# A nanobody against a bacterial DUF3892 domain

The surface covered by this nanobody lay across the strands of a bacterial DUF3892 domain-containing protein, where two tryptophans, a valine and a phenylalanine were bordered by polar loops and a helix. All structures and binding effects described here were computed, and none was measured.

Target sequence: MADVQVTCINKPHRDSKHESITHLGGTTWRWPRQDVVDSINAKTNTFYTLVDGKRANVGVVDGPNGQYLRTYADGVWNDNLLALPECSA

Starting nanobody: EVQLVESGGGLVQPGGSLRLSCAASGFTIIGSNMAWFRQAPGKEREGVSGIGTDVGLTYYADSVKGRFTISSDNAKNTVYLQMNSLRPEDTAVYYCARAPEGQKYPSFRIGFDYWGKGTLVTVSS

The predicted pose of the binder on its target:
Amino acid sequence: MADVQVTCINKPHRDSKHESITHLGGTTWRWPRQDVVDSINAKTNTFYTLVDGKRANVGVVDGPNGQYLRTYADGVWNDNLLALPECSA
Amino acid sequence: EVQLVESGGGLVQPGGSLRLSCAASGFTIIGSNMAWFRQAPGKEREGVSGIGTDVGLTYYADSVKGRFTISSDNAKNTVYLQMNSLRPEDTAVYYCARAPEGQKYPSFRIGFDYWGKGTLVTVSS
Repeated sequence: MADVQVTCINKPHRDSKHESITHLGGTTWRWPRQDVVDSINAKTNTFYTLVDGKRANVGVVDGPNGQYLRTYADGVWNDNLLALPECSA
Repeated sequence: EVQLVESGGGLVQPGGSLRLSCAASGFTIIGSNMAWFRQAPGKEREGVSGIGTDVGLTYYADSVKGRFTISSDNAKNTVYLQMNSLRPEDTAVYYCARAPEGQKYPSFRIGFDYWGKGTLVTVSS
């Protein structure tokens, strides 16, 4: 099981919310949101962000339109995924 | 020249364990997307497990999750597949494969450009 840093996301628009994130990635990888959700639920990998030197874990959230991802630290959800740059093509 | 050489196959009883090795030469596995596939007689080749060796991202077919573990040893330029709780349906020739350079989507659905010759795993009483 790897503990993988997420350094970029893809979403339709810069103002899009967490539910609209389509992909998560890093320098050498990019996965559709559902693959990250499945990996967390199956405990095959864990994912985190580092924003301003602070780690936050990526967790699965059940929303009205399906599961999506958010970060949390110290038991509190936050918006660190939305702070990441777009993954390059 | 890129080469992938699998080893560690053999005959094992149901519930047993084997560890497969894939020794790579002609390239460094660091930063590569490596995978294990298998093919049983009369069946299509299917993905088993893959690893992005830069960050260690791993993925597995549903049929092997919880039983198989992929890993790499970058110093030895080798990828491993630890197979536990083996079942007769795991019987197959197991192949090591490398994804094309620059592929950022580690998945069984991408085309792999180099393949080993395979190592036979037989799970039988």

Residues are numbered sequentially along each chain, without an antibody numbering scheme. In the starting model, the binder's CDR2 met target V4, W29, W31 and F47 and the loop residues T28, T44 and N45. CDR3 lay along target T28 to P32 and reached the helix at D35. Each variant was made from the best design so far, the incumbent, and compared with it.

## D54Y

D54Y left predicted binding about the same, and the starting design remained the incumbent. In CDR2, the aspartate had packed against target T28 and hydrogen-bonded to it. Tyrosine kept only the packing, while binder K65 gained contact with target A42. The hydrogen bond therefore seemed dispensable, or its loss was offset.

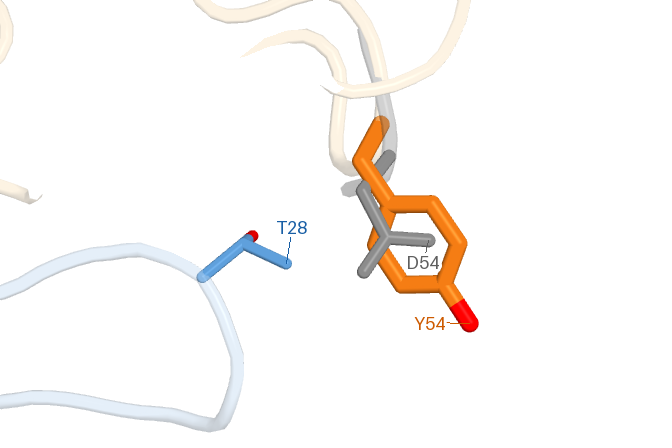
D54Y beside target T28, with the old side chain in gray, the new one in orange and the target in blue. Dashes in these pictures mark polar contacts in a single prediction; a bond that most other predictions lack is treated as absent in the text.

## L57V

With L57V, predicted binding was much weaker. This CDR2 leucine had rested against target V4, W29, W31 and F47, and the variant could not be docked reliably. Valine is also hydrophobic, but it is shorter and branches nearer the backbone, so it probably could not fill the same space.

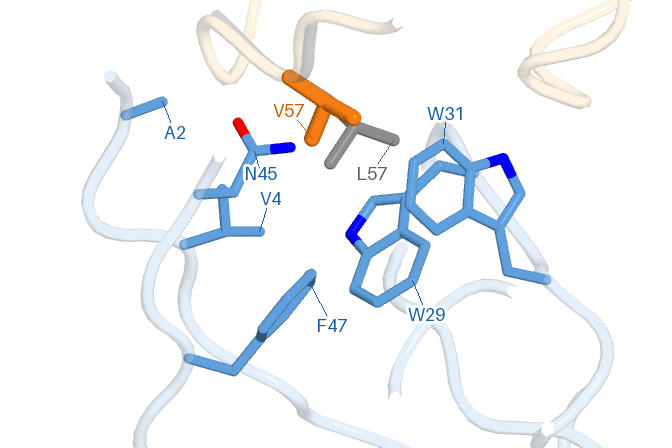
L57V laid onto the earlier design's pose, with target V4, W29, W31 and F47.

## Y105V

Y105V lowered predicted affinity. The CDR3 tyrosine had lain against target R30, W31 and P32 and hydrogen-bonded to D35. With valine the binding mode became uncertain, perhaps because a branched, nonpolar side chain suited this partly charged edge poorly.

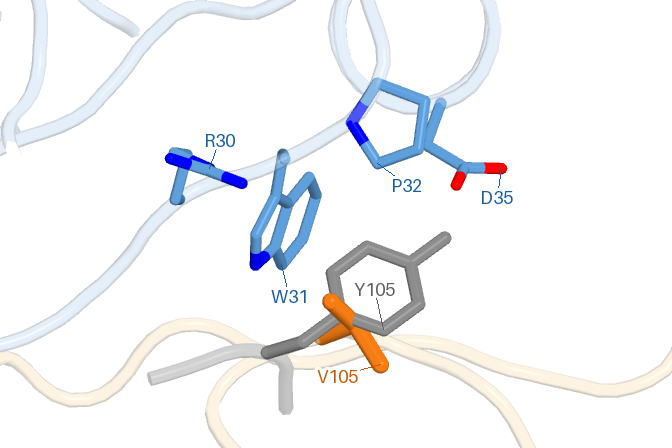
Y105V with target R30, W31, P32 and D35.

## T58Y

Computed binding went down with T58Y. In CDR2, the threonine had hydrogen-bonded to the backbone of target T44 and engaged N45 through both side chain and backbone. No dependable arrangement emerged for tyrosine, whose ring may have been too bulky beside this loop.

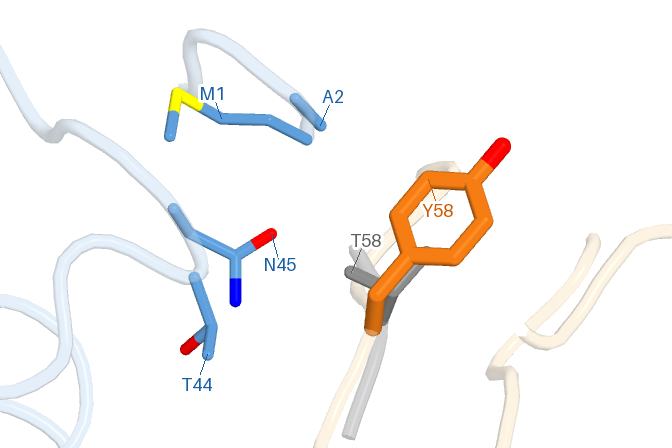
T58Y near target A2, T44 and N45.

## G56V

G56V was predicted to be damaging. The CDR2 glycine had only grazed target A2 and N45, so lost contacts hardly explained why the variant lacked a settled position. Valine's branching may have restricted the local backbone.

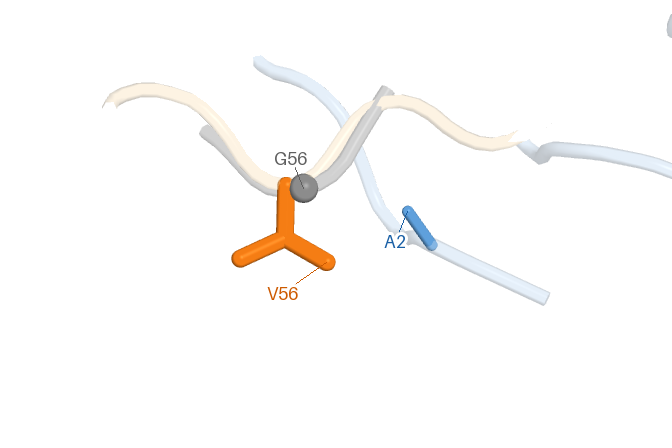
G56V next to target A2.

## K104Y

K104Y was predicted to bind more tightly and became the incumbent. In CDR3, lysine had packed against target T28 and W29 and made a backbone-to-backbone hydrogen bond with R30. Tyrosine retained the packing without that bond. Nearby, binder P106 gained contact with target D35 but lost its backbone hydrogen bond to W31. The ring may have offered a broader packing surface, although the contacts did not clearly account for the gain.

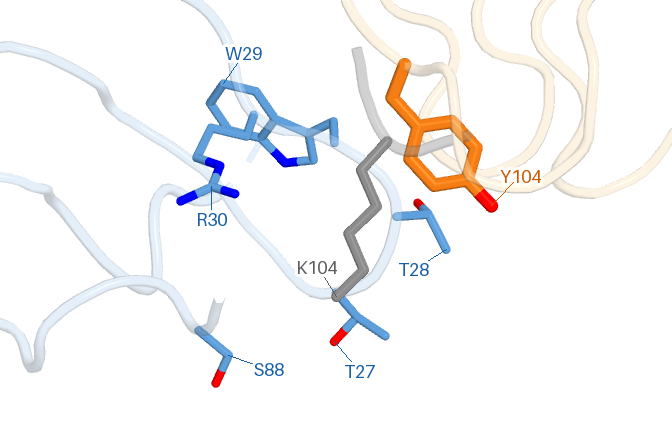
K104Y with target T27, T28, W29 and R30.

## V55F + Y105H

V55F + Y105H was predicted to bind far more weakly. In the incumbent, V55 of CDR2 touched target V4 and W29, while Y105 now hydrogen-bonded to target H23 and lay against P32. The double mutant had no trustworthy docked structure. Phenylalanine might have crowded the hydrophobic patch, but its effect could not be separated from that of histidine.

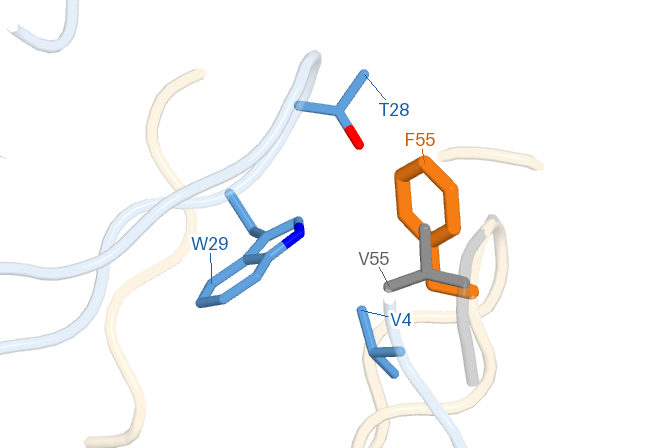
V55F with target V4, T28 and W29.

## G52F + P100A

Predicted affinity was much higher for G52F + P100A, and both mutations were carried forward. G52 in CDR2 had made no lasting contact, whereas phenylalanine packed against target W29 and W31. Position 100 in CDR3 had no steady partner before or after. Binder Y104 also gained packing and a backbone hydrogen bond with target R30.

Adding an aromatic ring against the tryptophans plausibly buried more nonpolar surface. However, removing a proline can reshape a loop, so neither mutation could be credited alone.

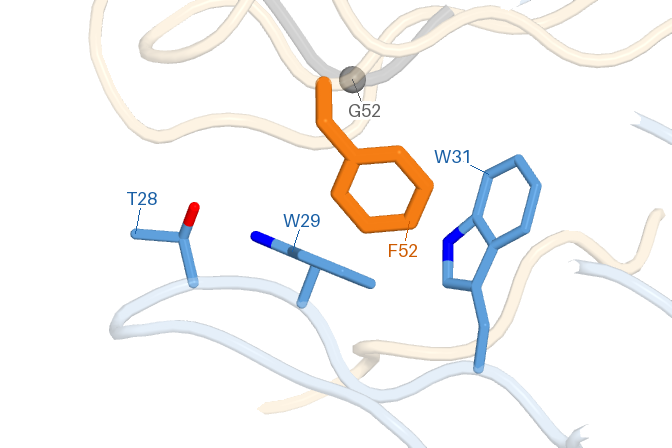
G52F with target T28, W29 and W31.

## G56V + P106T

Computed binding fell sharply with G56V + P106T, and the complex could not be modelled with confidence. G56 had skimmed target A2 and N45, while P106 in CDR3 had packed against W31 and D35. Threonine lacks proline's rigid ring, which suits a tryptophan surface. Yet G56V had already been unfavorable alone, leaving the cost of P106T unresolved.

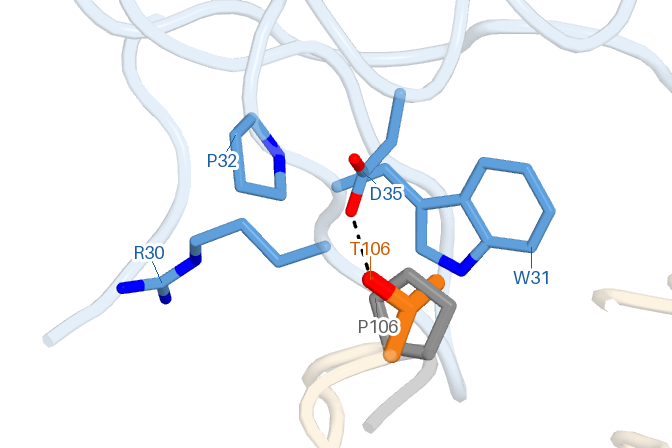
P106T with target R30, W31, P32 and D35.

## T58A

T58A was predicted to be advantageous and joined the incumbent. By this stage, the threonine's only steady contact was its backbone hydrogen bond to target N45, which alanine preserved. No new contact explained the gain. Together with T58Y, the result suggested that a small side chain fitted best beside this loop.

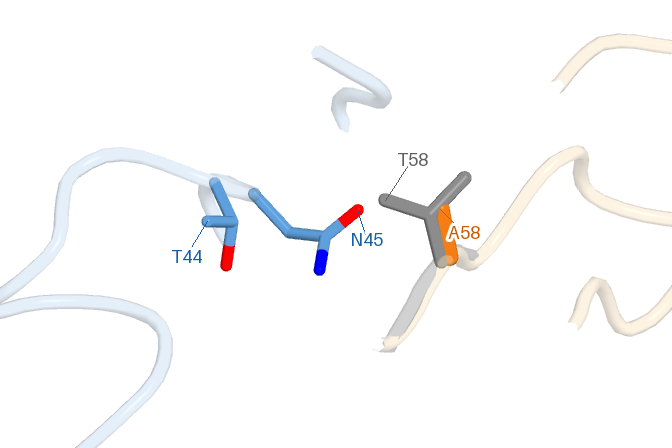
T58A beside target T44 and N45.

## Y104L

Y104L was predicted to be tolerated, without displacing the incumbent. Like tyrosine, leucine packed against target T28, W29 and R30 and kept the backbone hydrogen bond to R30. An aliphatic side chain apparently covered this stretch about as well as an aromatic ring.

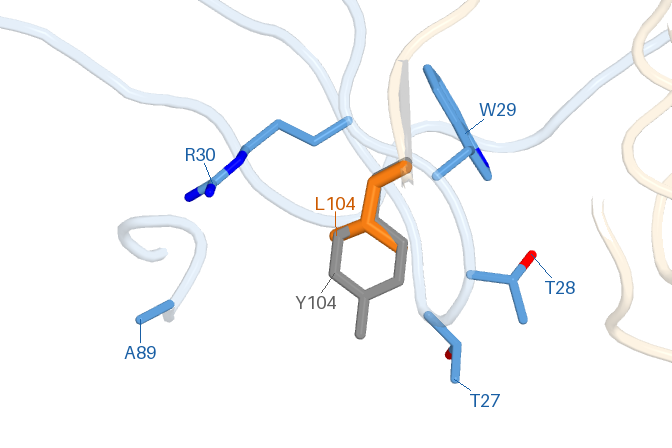
Y104L along target T27, T28, W29 and R30.

## F52L + Y59M

For F52L + Y59M, predicted binding was far weaker. F52 had by now spanned target T28, W29 and W31, but leucine no longer reached W31. At CDR2 position 59, methionine touched W31 as tyrosine had. Packing was also lost between binder D54 and target T28, Y104 and R30, and Y105 and P32. Removing both rings seemed to loosen the wider interface, although the share due to each was unknown.

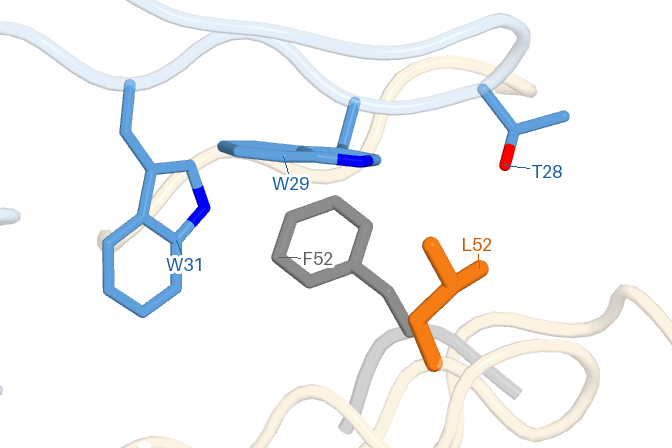
F52L with target T28, W29 and W31.

## D54T + G56Q

D54T + G56Q made little difference to computed binding and was not retained. Threonine gave up the aspartate's hydrogen bond and packing, merely brushing target T28. Glutamine, like glycine, only grazed A2 and N45. Unless the mutations offset each other, position 56 could accept a side chain, and valine's earlier difficulty may have come from branching close to the backbone.

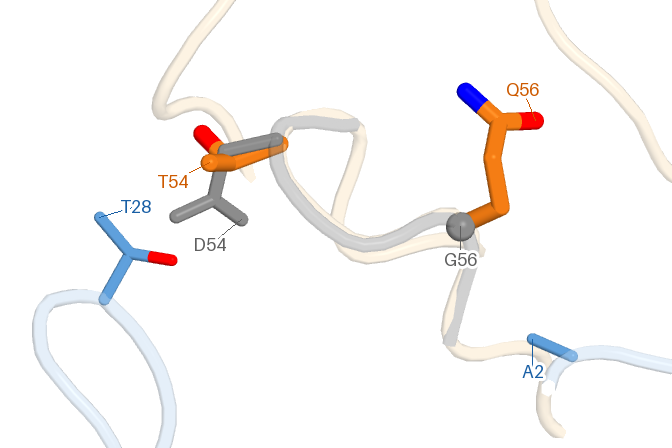
D54T + G56Q near target A2 and T28.

## Y105N

Predicted affinity was essentially unchanged by Y105N, so the incumbent stood. The hydrogen bond to target H23 and the packing against P32 gave way to faint contact with R30, W31 and P32. In this background, a smaller polar residue evidently served as well as tyrosine.

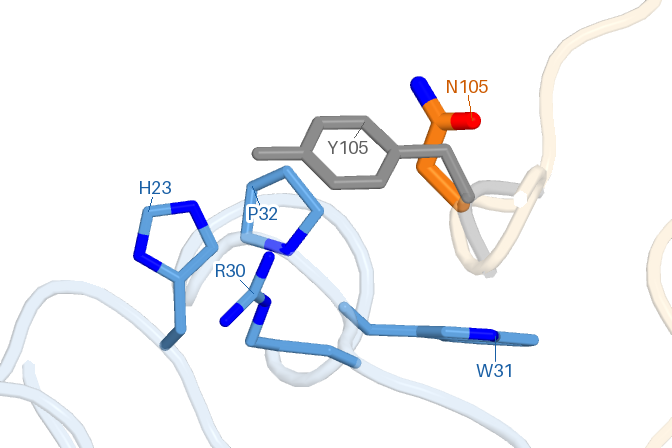
Y105N with target H23, R30, W31 and P32.

## G31L

G31L was predicted to be neutral and was set aside. At this CDR1 position, glycine and leucine both made only glancing contact with target T28. The added hydrophobic surface apparently found little to cover.

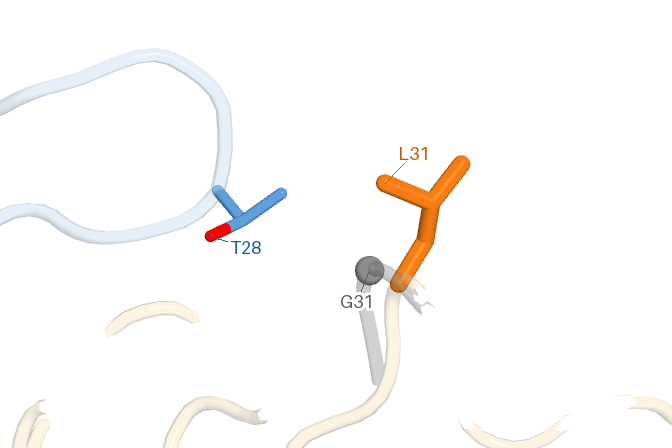
G31L near target T28.

## F52Y + Y59W

F52Y + Y59W was predicted to bind more weakly. Tyrosine at 52 retained the packing against target T28, W29 and W31 and added a hydrogen bond to W31. Tryptophan at 59 still lay against W31. The contacts thus did not explain the decline. Burying a hydroxyl or accommodating a larger ring could each have carried a cost.

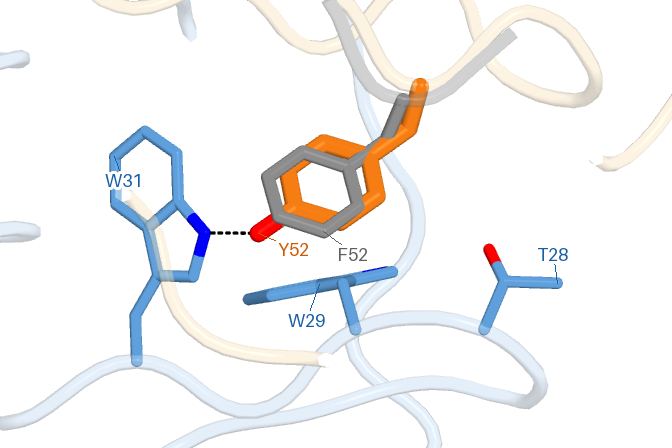
F52Y with target T28, W29 and W31.

## Y104K + Y105S

Computed binding went up with Y104K + Y105S, which became the incumbent. The restored lysine kept tyrosine's packing against target T28, W29 and R30 and the backbone bond to R30, and added a hydrogen bond to the backbone of T27. Serine relinquished the contacts with H23 and P32 and only brushed R30.

Lysine can lay its hydrocarbon stem along a surface while its amino group reaches a carbonyl. It had not made the T27 bond in the starting design, so the reversal of the K104Y result may have depended on serine or on other intervening mutations.

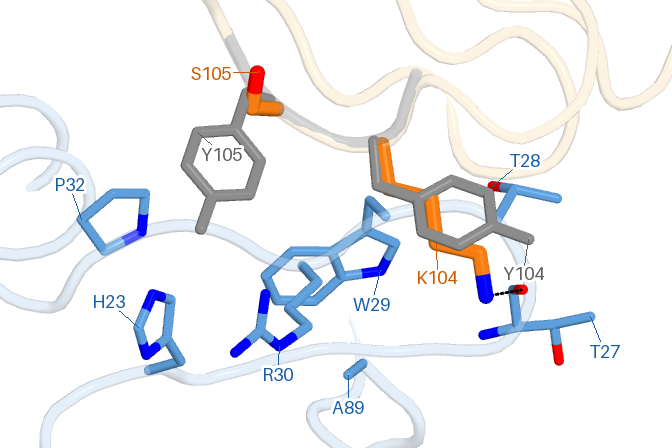
Y104K + Y105S with target H23, T27, T28, W29, R30 and P32.

## D54L + L57Q

D54L + L57Q greatly lowered predicted affinity and yielded no reliable binding mode. D54 had packed against and hydrogen-bonded to target T28, while L57 had contacted V4, W29, W31, N45 and F47. Because position 54 had accepted other residues, a polar amide in the hydrophobic patch was the likelier cause, although the pair did not isolate it.

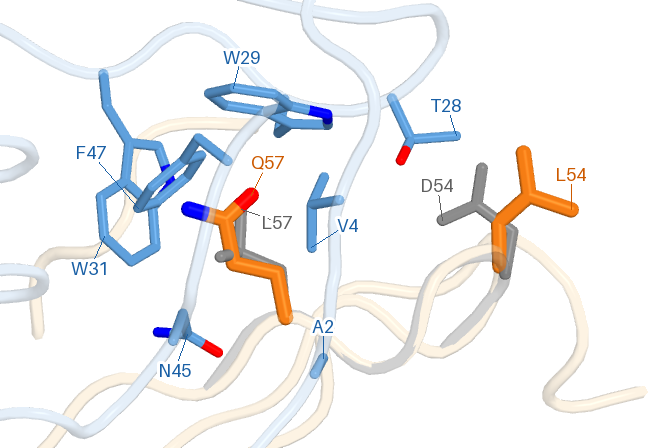
D54L + L57Q laid onto the earlier design's pose, with target V4, T28, W29, W31, N45 and F47.

## The final design and the target's preferences

The best design carried G52F + T58A + P100A + Y105S, with position 104 back at its original lysine. Its interface was modelled with confidence, and its predicted binding was far stronger than at the start.

Final nanobody: EVQLVESGGGLVQPGGSLRLSCAASGFTIIGSNMAWFRQAPGKEREGVSGIFTDVGLAYYADSVKGRFTISSDNAKNTVYLQMNSLRPEDTAVYYCARAAEGQKSPSFRIGFDYWGKGTLVTVSS

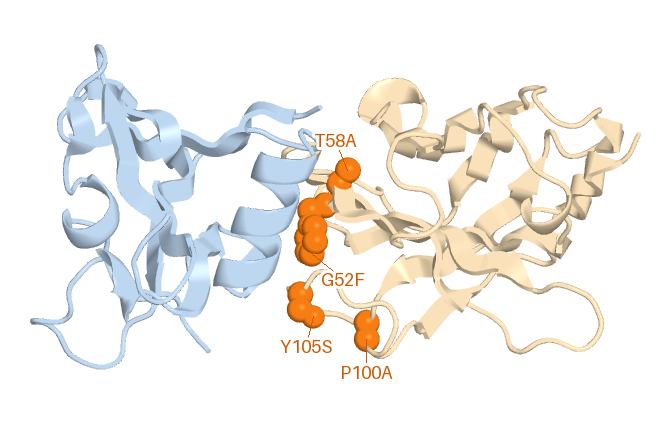
The final complex, with the target in pale blue, the binder in pale orange and side chains that differ from the start as orange spheres.

The predictions favored close hydrophobic coverage of target W29 and W31 and the adjoining V4 and F47. Binder L57 spanned this patch, F52 covered both tryptophans, V55 met V4, and Y59 and P106 lay against W31. Of these, only L57 was tested by a single mutation.

Around that core, the models favored a small residue at binder 58, with its backbone bonded to target N45 and framework Y60 resting on T44. Position 104 suited a side chain long enough to pack along target T28 to R30, with lysine also reaching T27. Small polar residues suited 105 in the later designs, while 31 and 54 appeared permissive.

The predictions argued against a shorter or polar residue at 57, a bulky ring at 58, and valine at 56 or 105. They also disfavored the paired replacements of F52 and Y59, even when these added a hydrogen bond.